# Nanobody substitutions against a purine NTP pyrophosphatase

The surface this nanobody covers combines a helix near the target's N-terminus, a glycine-rich loop bearing aromatic side chains, and a neighboring, largely hydrophobic helical patch. The target is the non-canonical purine NTP pyrophosphatase of a Caldilineaceae bacterium.

Target sequence: MSLILATSSAHKAEEIAHVLERPLTRHALDLPEVQAIDVQQVIEAKVKAAYATVQQPVLVEDTGLLIHSWQGLPGALIRWFLETVGNDGICTMLAQFADRSATAITCIGYFDGTHYQTFLGETTGQIAAQPRGTSGFGWDPIFVPDGYHKTFAELKETEIVAVSMRRKATLALKQFLDMQEELRHTL

Starting nanobody: QVQLQESGGGLVQPGGSLRLSCAASGSLPNIQAMGWYRQAPGKQREQVATIFKGGSTNYADSVKGRFTISRDNAKNTVYLQMNSLKPEDTAVYYCNAERGSLLSGSENSWGQGTQVTVSS

Numbering is sequential along each chain and follows no antibody scheme. The binder's CDR3 makes most of the initial contacts, reaching the target around H11, F137 and I160, with CDR1, CDR2 and the framework alongside.

Every structure and effect described here comes from computational prediction, not measurement. Each variant is built on and compared with the working design, the best sequence so far.

## N30->A/G100->F

Binder N30, in CDR1, hydrogen-bonds to the backbone of target G136, while G100, in CDR3, grazes target F137. N30->A/G100->F is predicted to render the binder less potent at binding the target, so the starting sequence remains the working design.

The alanine loses the hydrogen bond. The phenylalanine lies against target H11 and K12, and binder L102 loses its packing on target H11 and E15. The ring may displace its neighbor, but either substitution could be responsible.

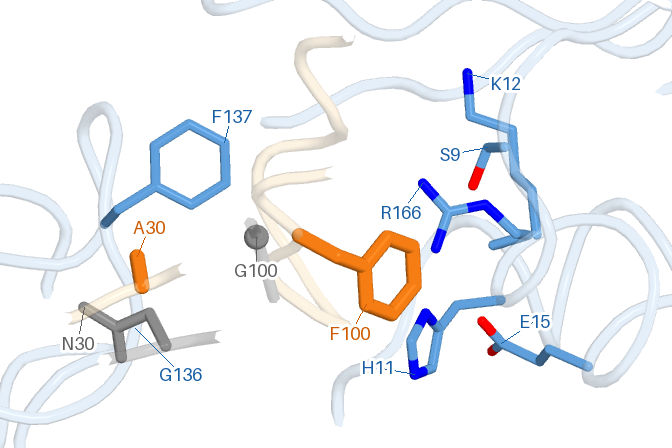
N30->A/G100->F, with old side chains in gray, new ones in orange, and target residues including H11, K12, G136 and F137 in blue. In every panel, a dashed line is a polar contact in that particular model; the description keeps to bonds found in a majority of the models.

## S106->K

Binder S106, in CDR3, only brushes target S9, K12, R79 and F137. If S106->K is engineered into this binder, the target is expected to find it a far looser partner. The serine stays.

The lysine hydrogen-bonds to target S8 and rests against S9, so the new contacts do not explain the loss. A long, positive side chain may be hard to accommodate beside target K12 and R79.

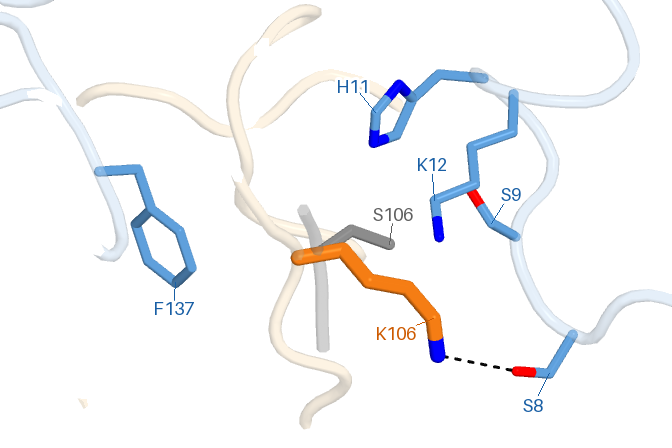
S106->K with target S8, S9, K12 and F137.

## L102->D

Binder L102, in CDR3, lies against target H11 and E15, and its backbone hydrogen-bonds to target R166. Consider L102->D, which improves predicted binding and enters the working design.

The aspartate keeps the backbone bond and adds a hydrogen bond to target H11, although it sits near the negative charge of target E15. This polar spot plausibly suits a hydrogen-bond acceptor well enough to offset the repulsion.

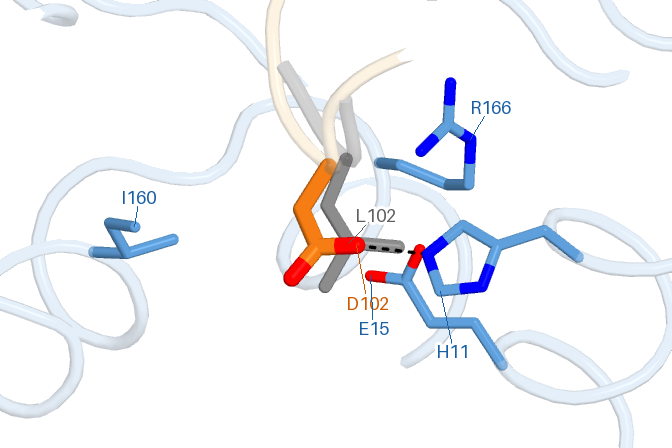
L102->D with target H11, E15, I160 and R166.

## G105->D

Binder G105, in CDR3, makes only glancing contact with target F137. G105->D renders the modelled binder neither appreciably more nor less potent, and it is not carried forward.

The aspartate forms salt bridges with target K12 and R79, while binder S104 loses its hydrogen bond to the backbone of target W139. That loss, together with the cost of stripping water from charged groups, may cancel the gain.

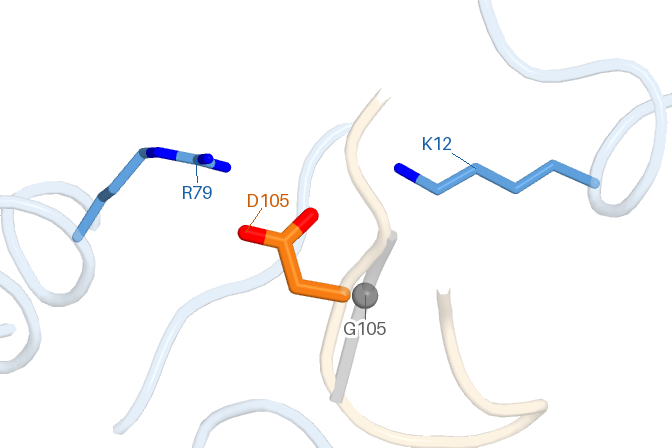
G105->D with target K12 and R79.

## E98->Q/S104->G

In CDR3, binder E98 hydrogen-bonds to target S9 and the backbone of A10 and H11. Binder S104 bonds to target D140 and the backbone of F137 and W139. With E98->Q/S104->G engineered in, the target is predicted to find the binder a much looser partner, and both substitutions are dropped.

This variant cannot be placed reliably on the target, so its contacts are unknown. Glutamine removes a charge suited to the backbone NH groups at the start of a helix, and glycine removes a hydroxyl. Either loss might be enough.

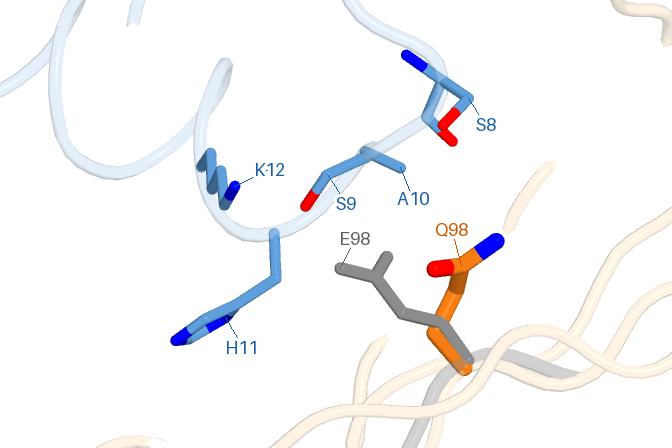
E98->Q with target S8 through K12, the variant overlaid on the earlier design's pose.

## L103->F/N108->D

In CDR3, binder L103 nestles against target F152, I160 and S164, and binder N108 hydrogen-bonds to target S8. Consider L103->F/N108->D, which strengthens computed binding. Both substitutions join the working design.

The phenylalanine spreads across target D140, F152, I160, V163 and M165, whereas the aspartate gives up the bonds to target S8. Fuller coverage of the hydrophobic patch is a likely explanation, though this pair alone cannot assign the credit.

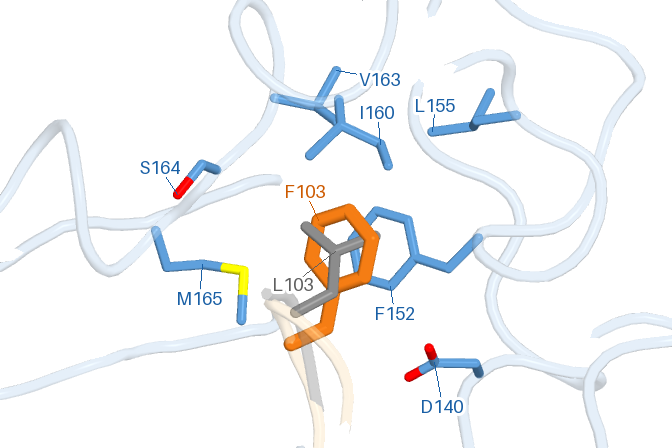
L103->F with target D140, F152, I160, V163 and M165.

## S101->A/S106->E

Binder S101, in CDR3, hydrogen-bonds to target D140, while binder S106 skims target S9 and F137. S101->A/S106->E is predicted to render the binder far less potent, and the working design keeps both serines.

The alanine cannot bond to target D140, and binder D102 loses its bond to target H11. The glutamate gains a salt bridge with target K12. Losing the hydroxyl at 101 may outweigh that bridge, or a long side chain at 106 may itself be costly.

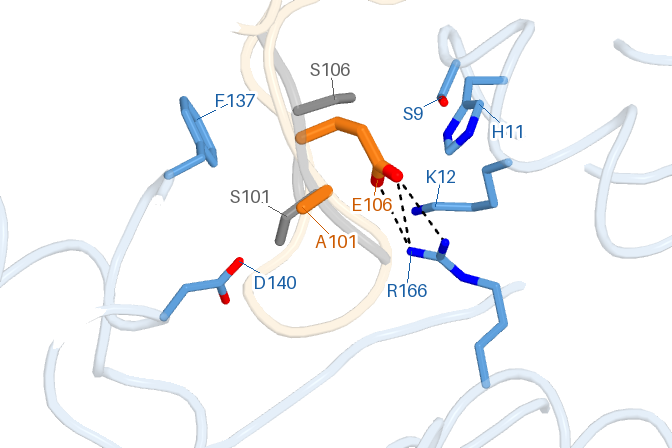
S101->A/S106->E with target S9, K12, F137 and D140.

## S101->R/S106->A

The same binder serines change here: S101, bonded to target D140, and S106, at the fringe of target S9 and F137. If S101->R/S106->A is built in, the target is expected to find the binder a much looser partner. Neither substitution is kept.

The arginine reaches the backbone of target S135 and F152 but makes no bond to D140, and the alanine scarcely meets target F137. Both variants at 101 lose the D140 bond, which suggests that it matters, although both also alter 106.

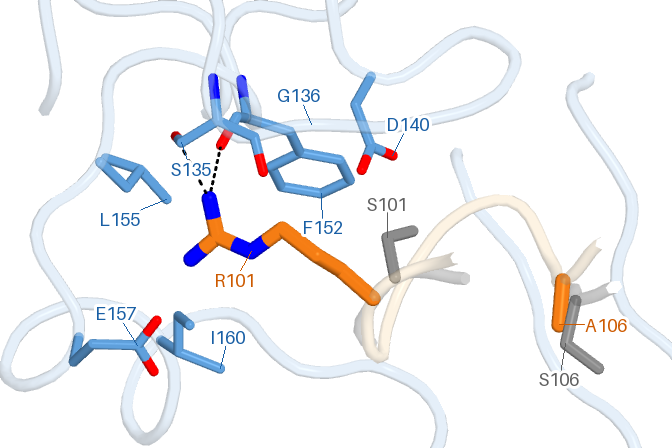
S101->R/S106->A with target S135, G136, D140, F152 and I160.

## S104->P

Binder S104 fits against the target loop at F137, G138 and W139, hydrogen-bonding to the D140 side chain and the backbone of W139 and D140. Consider S104->P, which sharply worsens predicted binding and is set aside.

The proline is left resting against target T63, without those bonds. It has neither a hydroxyl nor a backbone NH and restricts the chain's shape, so it probably cannot reproduce serine's fit.

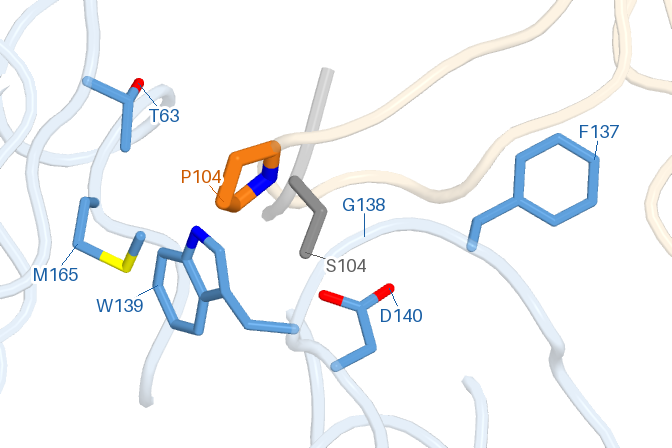
S104->P with target T63 and F137 through D140.

## G105->V

Binder G105 has no side chain and lies just within reach of target F137. G105->V leaves the binder's predicted potency about the same, so the glycine remains.

The valine presses against target F137. Nearby, binder D102 loses its bond to target H11 but escapes the like charge of E15 and regains its backbone bond to R166. These shifts may balance out, and position 105 appears tolerant of quite different side chains.

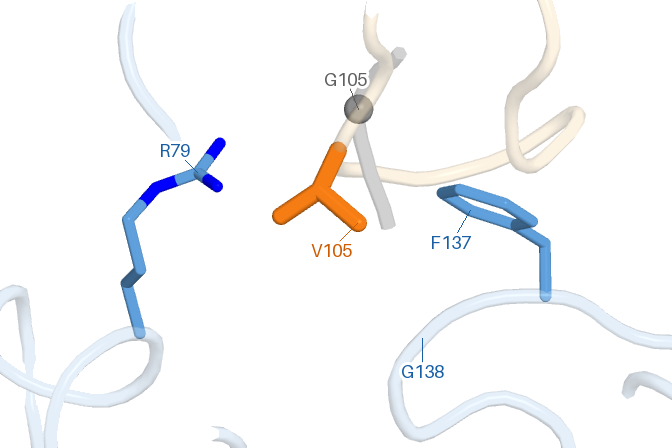
G105->V with target R79, F137 and G138.

## F103->E

Binder F103 covers target D140, F152, I160, V163 and M165. If F103->E is engineered in, the target is predicted to find the binder a far looser partner. The phenylalanine is retained.

The glutamate hydrogen-bonds to target S164 and the backbone of M165 but loses the packing against I160 and V163. Those bonds probably cannot repay the cost of placing a charge in hydrophobic surroundings.

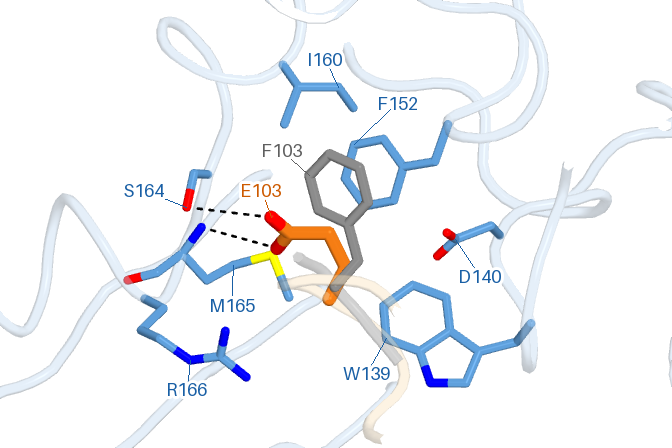
F103->E with target F152, I160, S164 and M165.

## Q32->L

Binder Q32, in CDR1, leans on target H11. Consider Q32->L, which improves modelled binding and becomes part of the working design.

The leucine leans on the same histidine, and binder N30 loses its packing against target F137, so the contacts offer no clear explanation. A nonpolar side chain may simply be cheaper to bury against the ring than an amide.

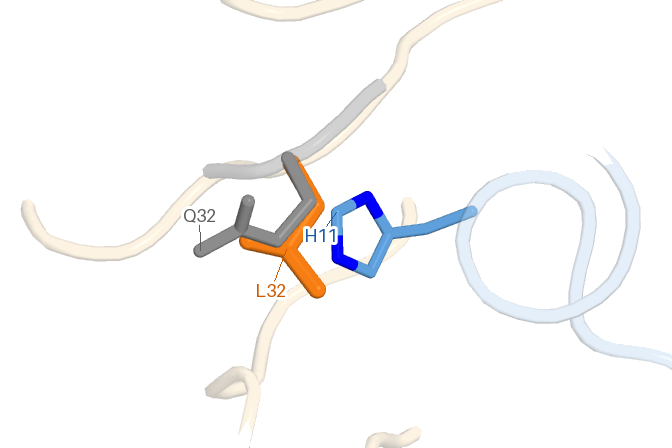
Q32->L with target H11.

## L28->I

Binder L28, in CDR1, has no consistent contact with the target. L28->I is computed to render the binder about as potent as before, and it is not adopted.

The isoleucine also stays off the interface, which probably explains why this conservative exchange matters little.

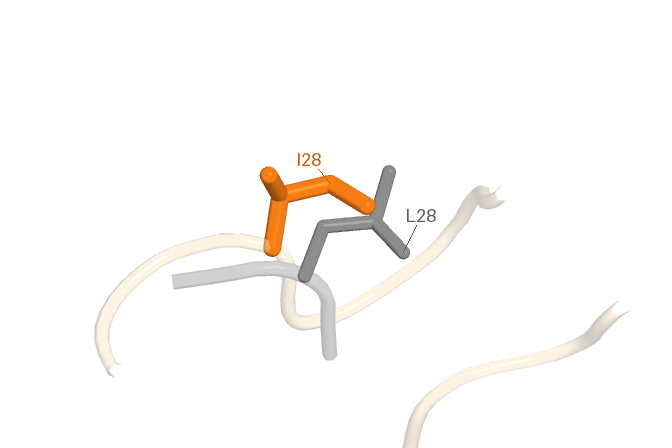
L28->I, with no target residue near enough to draw.

## F103->L

This substitution restores the starting residue at binder position 103, where phenylalanine spans target D140, F152, I160, V163 and M165. With F103->L in place, the target is expected to find the binder a looser partner, so the phenylalanine stays.

The leucine reaches only target F152, I160 and S164. Because binder D108 is unchanged, this variant isolates position 103 and supports the inference that the larger ring fills the patch better.

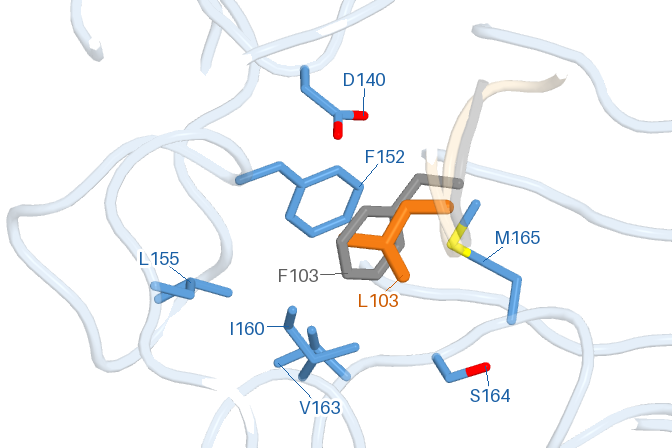
F103->L with target F152, I160, V163, S164 and M165.

## G54->S

Binder G54, in CDR2, makes no lasting contact with the target. Consider G54->S, which leaves predicted binding essentially alone and is not carried forward.

The serine finds no steady partner on the target either, so its hydroxyl presumably has little to contribute.

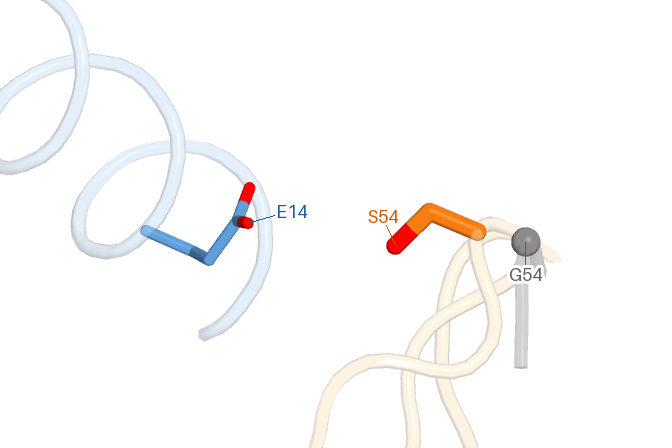
G54->S with target E14.

## The final design and what the target wants

The best design overall carries Q32->L/L102->D/L103->F/N108->D. It is predicted to bind far better than the starting nanobody, and its interface is modelled with confidence.

Final nanobody: QVQLQESGGGLVQPGGSLRLSCAASGSLPNILAMGWYRQAPGKQREQVATIFKGGSTNYADSVKGRFTISRDNAKNTVYLQMNSLKPEDTAVYYCNAERGSDFSGSEDSWGQGTQVTVSS

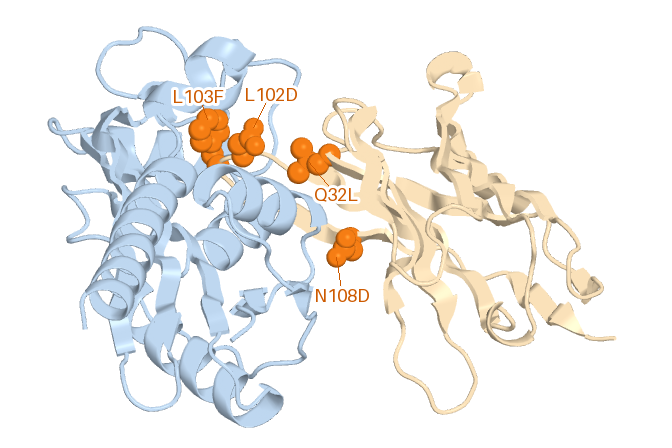
The whole final complex, with the target in pale blue, the binder in pale orange, and side chains that differ from the start as orange spheres.

The predictions favor an interface carried mainly by CDR3. At binder position 103, they prefer an aromatic ring over target F152, I160, V163 and M165, with leucine weaker and glutamate much weaker. Beside target H11, they favor aspartate at binder 102 and nonpolar leucine at binder 32. Binder 104 suits a small, hydrogen-bonding serine that fits the target loop from F137 to D140.

They also favor keeping binder E98 at the start of the target helix and binder S101 against target D140, although that evidence comes from paired substitutions. Binder D108 is never tested alone, so its contribution is unknown.

The clearest things to avoid are a negative charge at binder 103, proline at 104 and lysine at 106. The substitutions tried at binder 28, 54 and 105 change little. Added salt bridges or hydrogen bonds do not by themselves improve predicted binding, which fares best when the hydrophobic patch is filled and the binder's serines keep their bonds to target D140.